Engineer: A methionine flanked by phenylalanine and serine sits on a helix of our target, the SCP2 domain of hydroxysteroid dehydrogenase-like protein 2 from Xenopus laevis. The binder is an antibody Fv, numbered sequentially along each chain.

The target is: ASPLQETFKAIERSVNEEAVKSTQGIYQFVLSGEESGNWFLDLKNDKGGVGKGEPSTKADVVMSMDSGDFIKMFAGKMKPTMAFMSGKLKIKGDMGLALKLEKILGQMN

The starting design is: VH: EVQLVQSGAEVKKPGSSVKVSCKASGGSSNNYFISWVRQAPGQGLEWMGAIFLGFDWLNYAQKFQGRVTITADESTSTAYMELSSLRSEDTAVYYCARLDLKGTSQWYWGQGTLVTVSS VL: NFMLTQPHSVSESPGKTVTISCTRSSGSISRSDVQWYQQRPGSAPTTVIYENNKRPSGVPDRFSGSIDSSSNSASLTISGLKTEDEADYYCQSVDEDVIYLVFGGGTKLTVL

Folding the sequences together gives this model.
């Protein structure tokens, strides 16, 4: 599997009912560069989930960045707040939900 | 459109403190960064620190660590910067700046607050 | 920590083109987006370039920004200079390790 696919598999393994309960949000990732494409993380419905493409219900936050940078961020090599303030991560929608992802990333690593 | 309105000019004595307010309106979210930047007369822009409203994140420039306190009141969308143990070299215009979350790295600036420290 | 170095002053005649440099002392200029601010006397700074080369609404297209990795610098270029362009100009980036805003020292542009 590609590095990006492995990243989303790792995210999916970290999804659980506690994360859904504490987050209550749906994330759309719009990735560019080497592995461009759309993915979603549902931390709002049922037991949550990850998928390629669009979520079944409208995302609460859209996060756009280069796929290589995304992989680094989820590997713990780049903090979301650093990525946002440096311009590598663009956010449309609920910024608070975007920042909650930082706590989830901390738990993954 | 984002708007930032700062409190009025202040004259302070050495050794005292000043607290400048920055009220934000507009924008798409209750969650945004506020930076504080000062400019002494004839000098350049100097970053002091930043806070993220709606989340527990705060960062200070090393030079100001221990003298600056940045806080926010989310219910009024107002950020505050307090600088203590004032001295004459703290005379400056103090700006707040907001980072809008609409997919840009664009900072929007307040009008500035002149703080004069004199005996 | 890194510094952003700008020339202290530049001058050029109306109608001509000026370029203001902003050189990063350590680490790559490309690691963080560069913003450029214009500050007229007695006024707050205003953004003329963000995300390296984008203009906010209302900023004329004669203002442009660029990045040069080989010299580890960013540049603000103002073509068709007008007397109202006379101002101080600051570049700004983010120190990615400590998450500080870093400003260049500023450049005074004189239009003669």
């Amino acid at each position: 599997a590609s590095p990006l696919q492995e990243t989303f598999k790792a995210i999916e393994r970290s999804v659980n009912e506690e994360a859904v309960k504490s987050t209550q949000g749906i994330y759309q990732f719009v990735l560019s560069g080497e592995e461009s494409g759309n993915w979603f993380l549902d931390l709002k419905n049922d037991k949550g989930g990850v998928g390629k493409g669009e979520p079944s219900t409208k995302a609460d936050v859209v996060m756009s960045m280069d796929s290589g940078d995304f992989i680094k961020m989820f590997a713990g090599k780049m903090k979301p707040t650093m990525a946002f303030m440096s311009g590598k991560l663009k956010i449309k929608g609920d910024m608070g939900l975007a920042l909650k992802l930082e706590k989830i990333l901390g738990q993954m690593n | 459109e984002v708007q930032l309105v700062q409190s009025g000019a202040e004259v302070k004595k050495p050794g005292s403190s000043v607290k400048v307010s920055c009220k934000a309106s507009g924008g798409s979210s209750n969650n945004y960064f506020i930076s504080w930047v000062r400019q002494a007369p004839g000098q350049g822009l100097e970053w002091m620190g930043a806070i993220f409203l709606g989340f527990d994140w705060l960062n200070y420039a090393q030079k100001f660590q221990g003298r600056v306190t940045i806080t926010a009141d989310e219910s009024t969308s107002t950020a505050y910067m307090e600088l203590s143990s004032l001295r004459s070299e703290d005379t400056a215009v103090y700006y707040c700046a907001r980072l809008d979350l609409k997919g840009t790295s664009q900072w929007y600036w307040g009008q500035g607050t002149l703080v004069t420290v004199s005996s | 920590n890194f510094m952003l170095t700008q020339p202290h002053s530049v001058s050029e005649s109306p109608g001509k083109t000026v370029t203001i440099s902003c050189t990063r002392s350590s680490g790559s200029i490309s690691r963080s987006d560069v913003q450029w601010y214009q500050q007229r006397p007695g006024s707050a700074p205003t953004t003329v370039i963000y995300e390296n080369n984008k203009r906010p609404s209302g900023v004329p297209d004669r203002f442009s920004g660029s990045i040069d990795s080989s010299s580890n610098s960013a540049s603000l270029t103002i073509s068709g200079l007008k007397t109202e362009d006379e101002a101080d100009y600051y570049c700004q980036s983010v120190d990615e390790d400590v998450i500080y805003l870093v400003f260049g020292g500023g450049t005074k542009l004189t239009v003669l």

Analyst: Every structure and outcome here is computed, with nothing measured in a lab. The starting design has no reliable predicted placement on the target.

Engineer: What does heavy Leu101 to Phe, in CDR-H3, do to the strength of the complex?

Analyst: Nothing notable is predicted. The pose stays uncertain with the larger aromatic side chain, and the start remains the current lead.

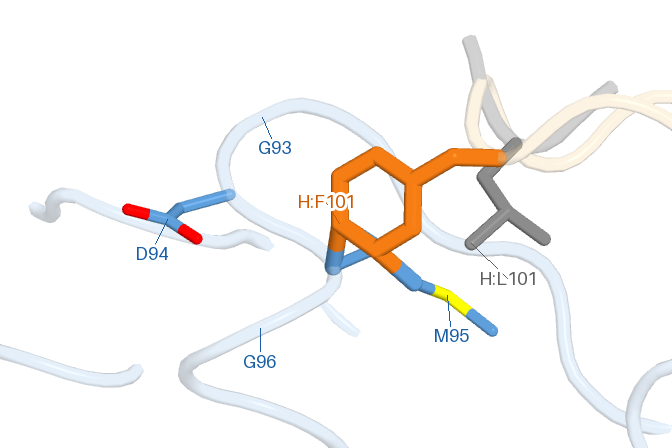
Heavy Leu101 to Phe near target Asp94 and Met95, with the old binder overlaid on the new pose, the old side chain gray, the new orange and target residues blue. Only one of the repeated predictions is pictured each time, with dashes for its possible hydrogen bonds; the description keeps to bonds found in a majority of the models.

Engineer: Could heavy Asn31 to Asp, in CDR-H1, boost binding?

Analyst: No, predicted binding stays just as poor. The added negative charge yields no dependable pose, so the mutation is dropped.

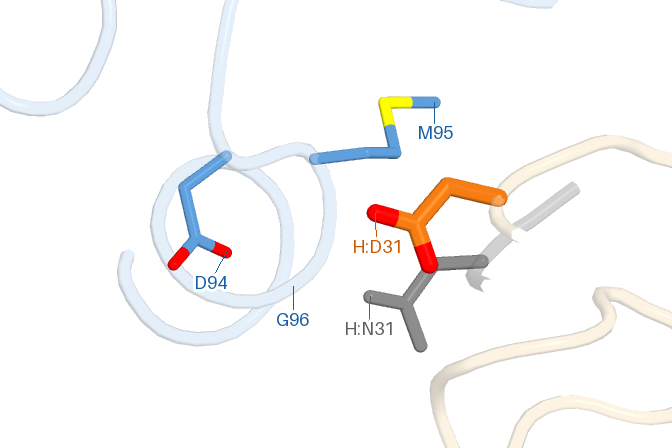
Heavy Asn31 to Asp, with target Asp94, Met95 and Gly96.

Engineer: Is light Ile99 to Asp, in CDR-L3, likely to harm binding?

Analyst: No, it is predicted to help, and this design becomes the current lead. The antibody now takes a credible pose, with the aspartate against target Met82. That contact alone doesn't explain why an acid does better than a hydrophobic side chain.

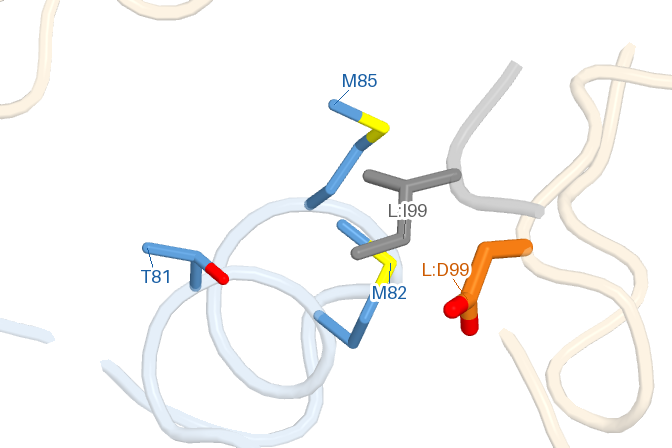
Light Ile99 to Asp, with target Thr81, Met82 and Met85.

Engineer: Does heavy Leu101 to Ile weaken the interaction?

Analyst: Yes, the predicted interaction weakens, so leucine stays. It lies against target Phe84, Met95 and Leu99, a hydrophobic helical patch, while isoleucine reaches only Met95. Other contacts go too, including a backbone hydrogen bond from light Arg31 to target Lys88, so the cause is hard to place.

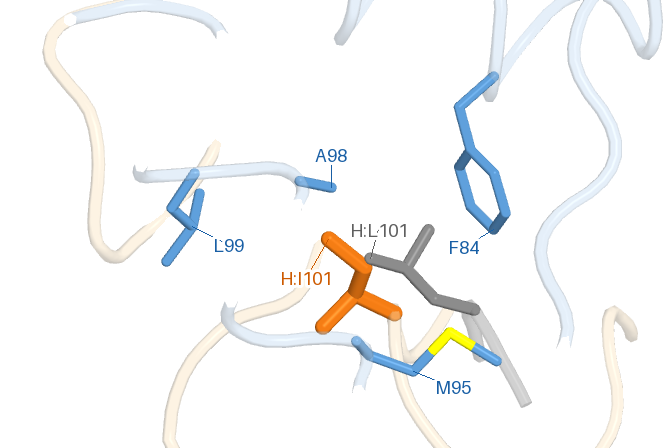
Heavy Leu101 to Ile, with target Phe84, Met95 and Leu99.

Engineer: What does pairing heavy Trp57 to Phe, in CDR-H2, with heavy Leu101 to Ile do to the complex?

Analyst: Its predicted strength hardly changes, and neither mutation is kept. Phenylalanine covers target Met82 and Met85 as tryptophan does, and isoleucine now reaches target Phe84 as well as Met95. The cost of isoleucine seems to depend on its surroundings.

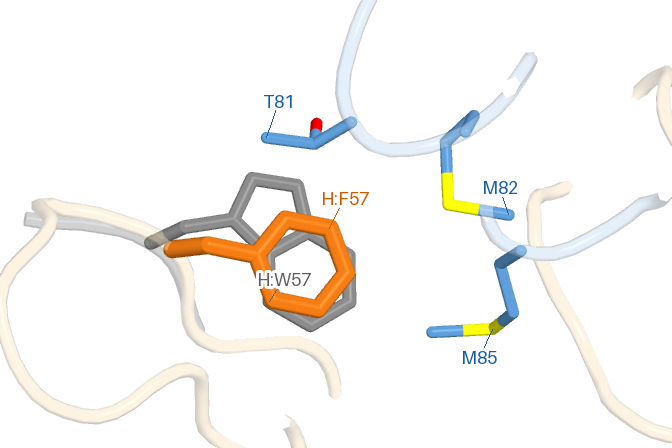
Heavy Trp57 to Phe, with target Thr81, Met82 and Met85.

Engineer: Could heavy Leu101 to Asn raise affinity?

Analyst: No, expected affinity stays level, and the current lead stands. The polar asparagine still meets target Phe84 and Met95. Like isoleucine alone, it loses target Leu99 and the light Arg31 hydrogen bond, so those losses don't explain that earlier setback.

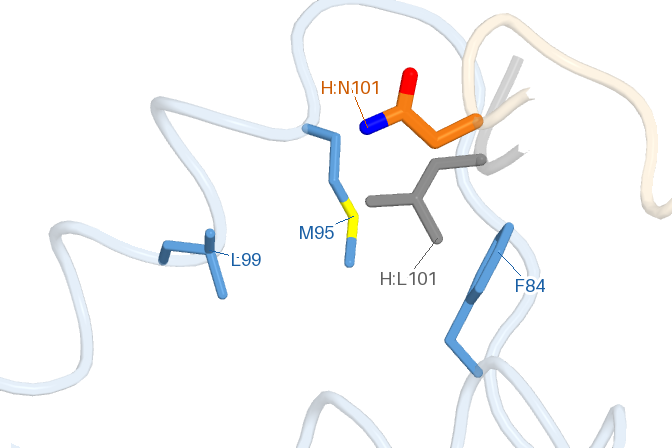
Heavy Leu101 to Asn, with target Phe84, Met95 and Leu99.

Engineer: Are light Ser32 to Asp, in CDR-L1, and light Glu96 to Thr, in CDR-L3, likely to be harmful together?

Analyst: No, a large gain is predicted, and both enter the current lead. The serine only grazes target Ser86, whereas aspartate rests against it and takes over the glutamate's salt bridge to Lys88, in a target loop. Threonine hydrogen-bonds to that lysine and adds packing with target Met78 and Met82. Elsewhere, light Arg31 pairs with target Asp69, and light Asp99 reaches target Lys79. Moving the acid may free light position 96 to fit against the methionines, but neither mutation can be credited alone.

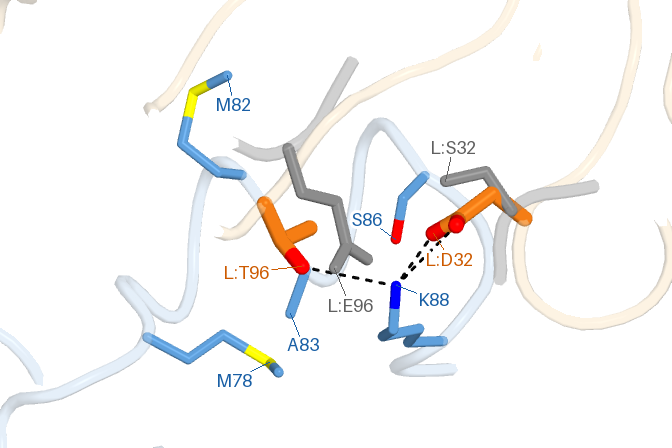
Light Ser32 to Asp and Glu96 to Thr, with target Met78, Met82, Ser86 and Lys88.

Engineer: Does heavy Ser105 to Lys, in CDR-H3, loosen the interaction?

Analyst: No, the modelled interaction tightens slightly, and lysine is carried forward. Serine makes no lasting contact, while lysine lies along target Phe84 and Met85 and hydrogen-bonds to the Phe84 backbone. Its long hydrocarbon stem and polar tip plausibly serve both roles.

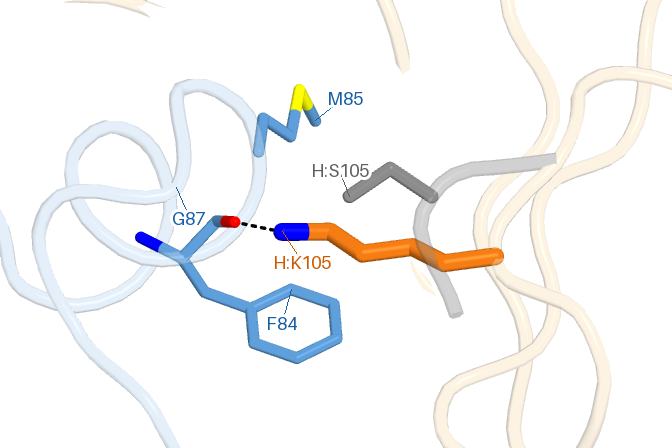
Heavy Ser105 to Lys, with target Phe84, Met85 and Gly87.

Engineer: How does light Asp33 to Tyr, in CDR-L1, affect the strength of the complex?

Analyst: Very little in the prediction, so aspartate stays. Both residues form a backbone-to-backbone hydrogen bond with target Ser86, which needs no particular side chain. Tyrosine adds contact with target Gly87, but heavy Trp57 and heavy Lys105 each lose a hydrogen bond.

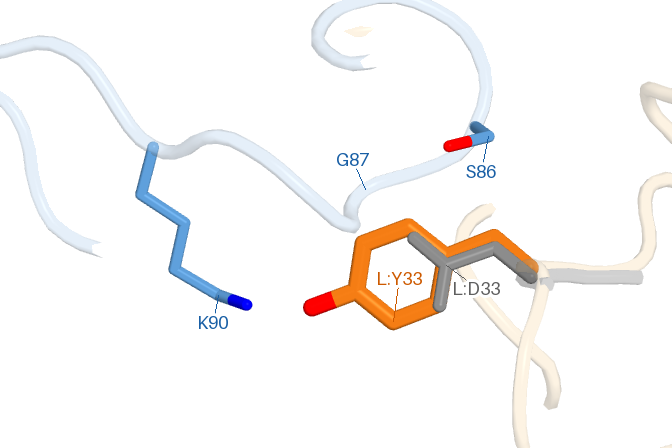
Light Asp33 to Tyr, with target Ser86, Gly87 and Lys90.

Engineer: Could light Thr96 to Ser with light Asp99 to Leu boost binding?

Analyst: No, predicted binding falls sharply, and the pair is rejected. In the current lead, threonine touches target Met78, Met82 and Lys88, and aspartate forms a salt bridge with target Lys79. The new design has no trustworthy pose. Losing the methyl group, the charge or both could be responsible.

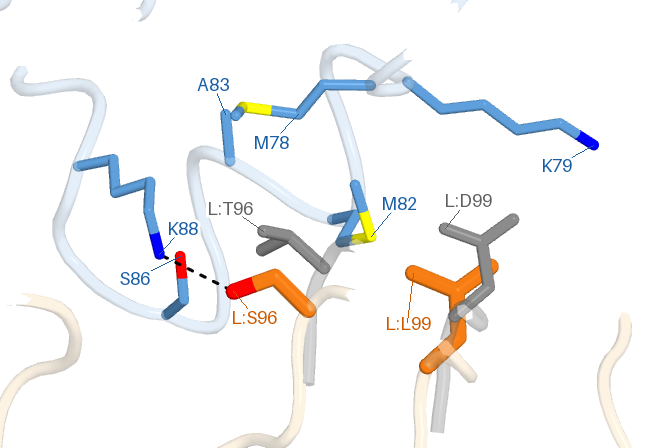
Light Thr96 to Ser and Asp99 to Leu, with target Met78, Lys79, Met82 and Lys88.

Engineer: Is light Thr96 to Val likely to hurt?

Analyst: No, it is predicted to be neutral, and threonine remains. The similarly shaped valine keeps the packing with target Met78 and Met82 but cannot hydrogen-bond to Lys88. Filling this space may matter more than making that bond.

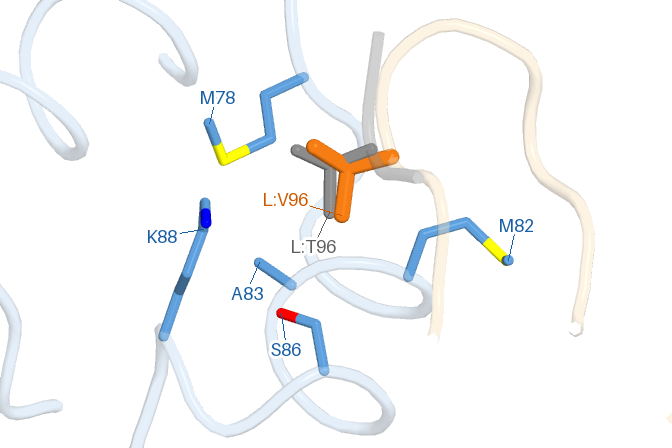
Light Thr96 to Val, with target Met78, Met82 and Lys88.

Engineer: Does light Asp33 to Leu weaken the interaction?

Analyst: No, the computed interaction is essentially unaffected, and the current lead holds. Packing shifts from target Ser86 to Gly87, while the backbone bond to Ser86 survives. Again, this position seems to work through its main chain.

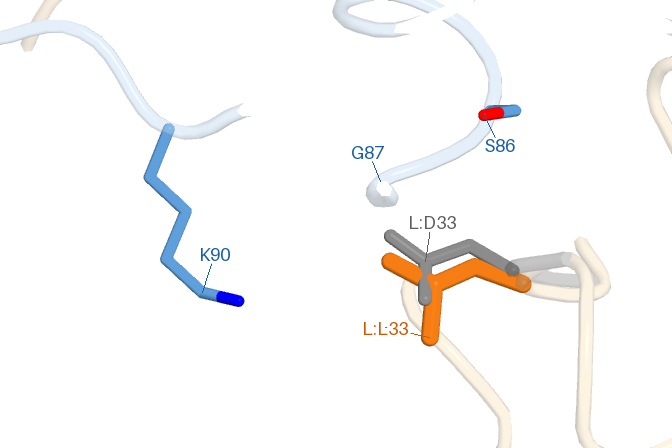
Light Asp33 to Leu, with target Ser86, Gly87 and Lys90.

Engineer: What does light Asp99 to Ala do to the strength of the complex?

Analyst: It lowers the predicted strength, so aspartate is retained. Alanine still touches target Lys79 and Met82 but cannot form the salt bridge, and heavy Trp57 loses its hold on target Met85 and Glu102. This suggests that a negative charge is useful beside that loop lysine.

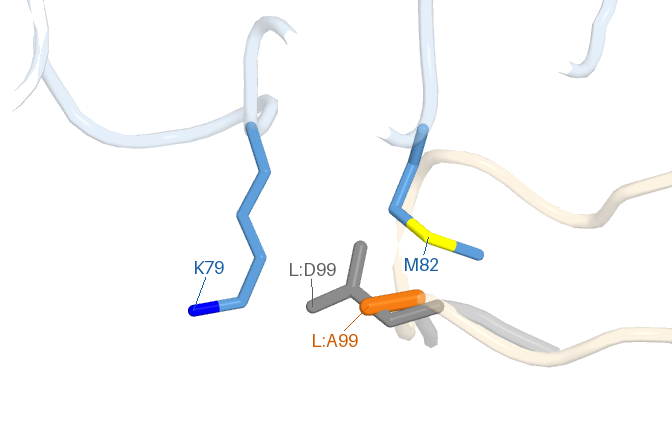
Light Asp99 to Ala, with target Lys79 and Met82.

Engineer: Could heavy Phe52 to Leu, in CDR-H2, improve affinity?

Analyst: No, affinity is expected to stay level, and the mutation is set aside. The ring rests on target Leu99, while leucine only brushes that residue and target Thr81. Close packing here appears dispensable.

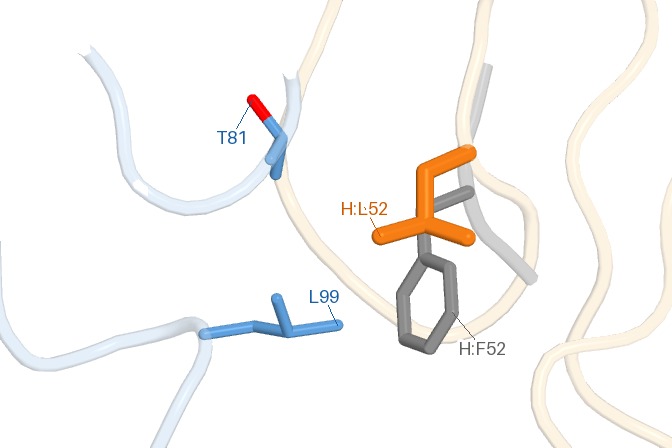
Heavy Phe52 to Leu, with target Thr81 and Leu99.

Engineer: Is heavy Ala50 to Phe, in CDR-H2, plus light Asp97 to Tyr, in CDR-L3, likely to be harmful?

Analyst: Yes, predicted binding suffers, and neither is kept. The original residues make no steady contact, nor does the tyrosine. The phenylalanine reaches target Met82 and Met85, but heavy Phe33 loses target Phe84, and heavy Trp57 loses its hydrogen bond to target Thr81. The ring may crowd its neighbors, though the two mutations' effects can't be separated.

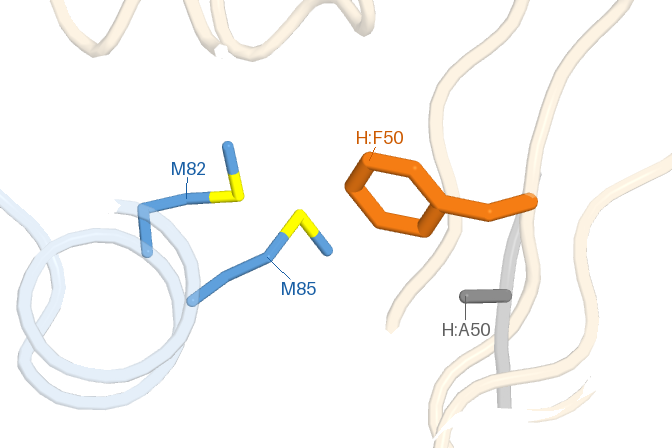
Heavy Ala50 to Phe, with target Met82 and Met85.

Engineer: Does light Arg31 to Ser, in CDR-L1, weaken binding?

Analyst: No, modelled binding is about the same, and arginine stays. It forms a salt bridge with target Asp69 but also sits near the positive target Lys72 and Lys88. Serine removes both attraction and repulsion, which may cancel, and its backbone hydrogen-bonds to Lys88.

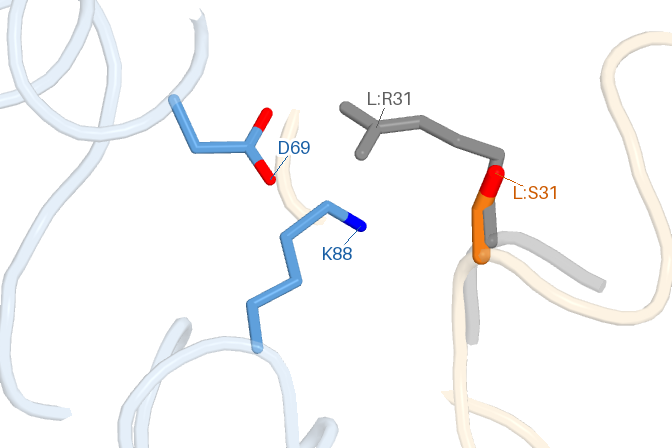
Light Arg31 to Ser, with target Asp69 and Lys88.

Engineer: What does heavy Phe55 to Val, in CDR-H2, do to the complex?

Analyst: Nothing notable is predicted, so the current lead is unchanged. Phenylalanine spans Leu99, Lys100 and Lys103 on a target helix. The smaller valine gives up Lys103 at no apparent cost.

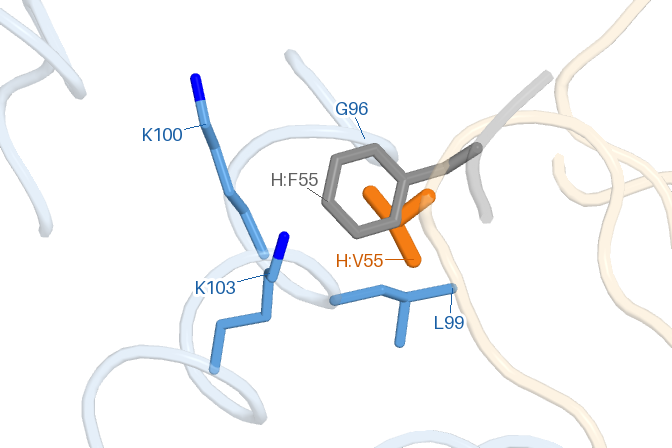
Heavy Phe55 to Val, with target Leu99, Lys100 and Lys103.

Engineer: Could heavy Lys105 to Thr boost binding?

Analyst: No, it is expected to reduce binding, so lysine stays. Threonine only skims target Phe84 and Met85 and loses the hydrogen bond to the Phe84 backbone. Like serine, it is probably too short.

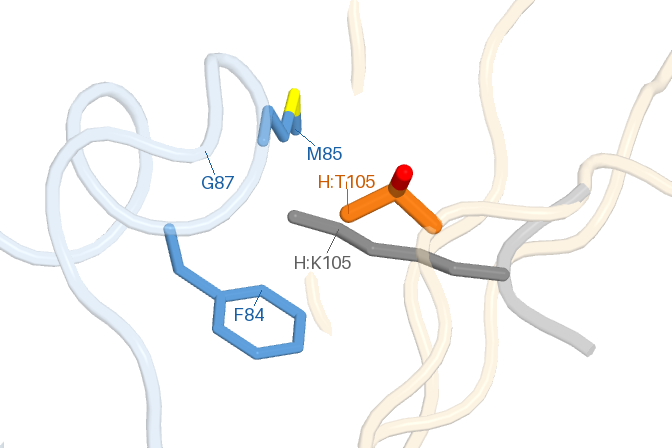
Heavy Lys105 to Thr, with target Phe84, Met85 and Gly87.

Engineer: Is heavy Phe55 to Glu likely to harm binding?

Analyst: No, the prediction is neutral, and it is not adopted. Glutamate trades the ring's packing for a salt bridge with target Lys103, while heavy Trp57 shifts from target Met82 and Met85 toward Leu99, Lys100 and Glu102. The gains and losses may balance.

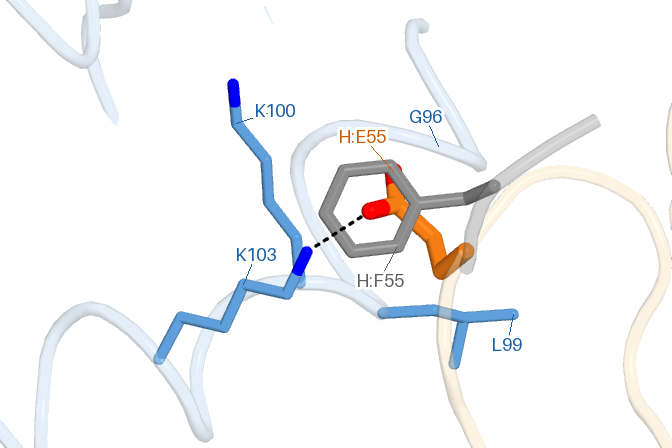
Heavy Phe55 to Glu, with target Leu99, Lys100 and Lys103.

Engineer: Which design ranks best overall?

Analyst: The one combining light Ser32 to Asp, light Glu96 to Thr, light Ile99 to Asp and heavy Ser105 to Lys. Its predicted binding is far better than the start's, and its interface is modelled with confidence.

Its sequence is: VH: EVQLVQSGAEVKKPGSSVKVSCKASGGSSNNYFISWVRQAPGQGLEWMGAIFLGFDWLNYAQKFQGRVTITADESTSTAYMELSSLRSEDTAVYYCARLDLKGTKQWYWGQGTLVTVSS VL: NFMLTQPHSVSESPGKTVTISCTRSSGSISRDDVQWYQQRPGSAPTTVIYENNKRPSGVPDRFSGSIDSSSNSASLTISGLKTEDEADYYCQSVDTDVDYLVFGGGTKLTVL

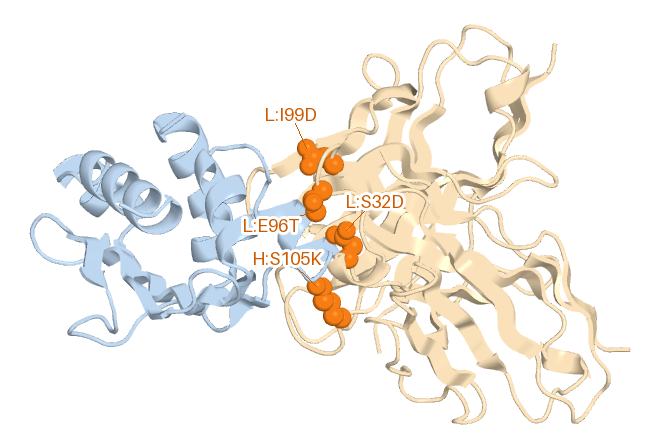
The whole final complex, with the target pale blue, the binder pale orange and side chains that differ from the start as orange spheres.

Engineer: So what does this target want from a binder?

Analyst: The predictions favor hydrophobic cover for its helical patch, with acids facing the neighboring loop lysines. Heavy Phe33, Trp57 and Trp107 and light Val94 gather around target Met85, while heavy Leu101 covers target Phe84, Met95 and Leu99.

On the light chain, they favor Asp99 near target Lys79, and Asp32 facing target Lys88 in combination with a small branched residue, threonine or valine, at light 96. Heavy 105 does best with a long side chain that can donate a hydrogen bond to the target backbone. Light 31 and 33 and heavy 52 and 55 tolerate the replacements tried.

The predictions argue against removing the acid at light 99, shortening heavy 105, introducing isoleucine alone at heavy 101, or placing aromatic rings at heavy 50 and light 97 together.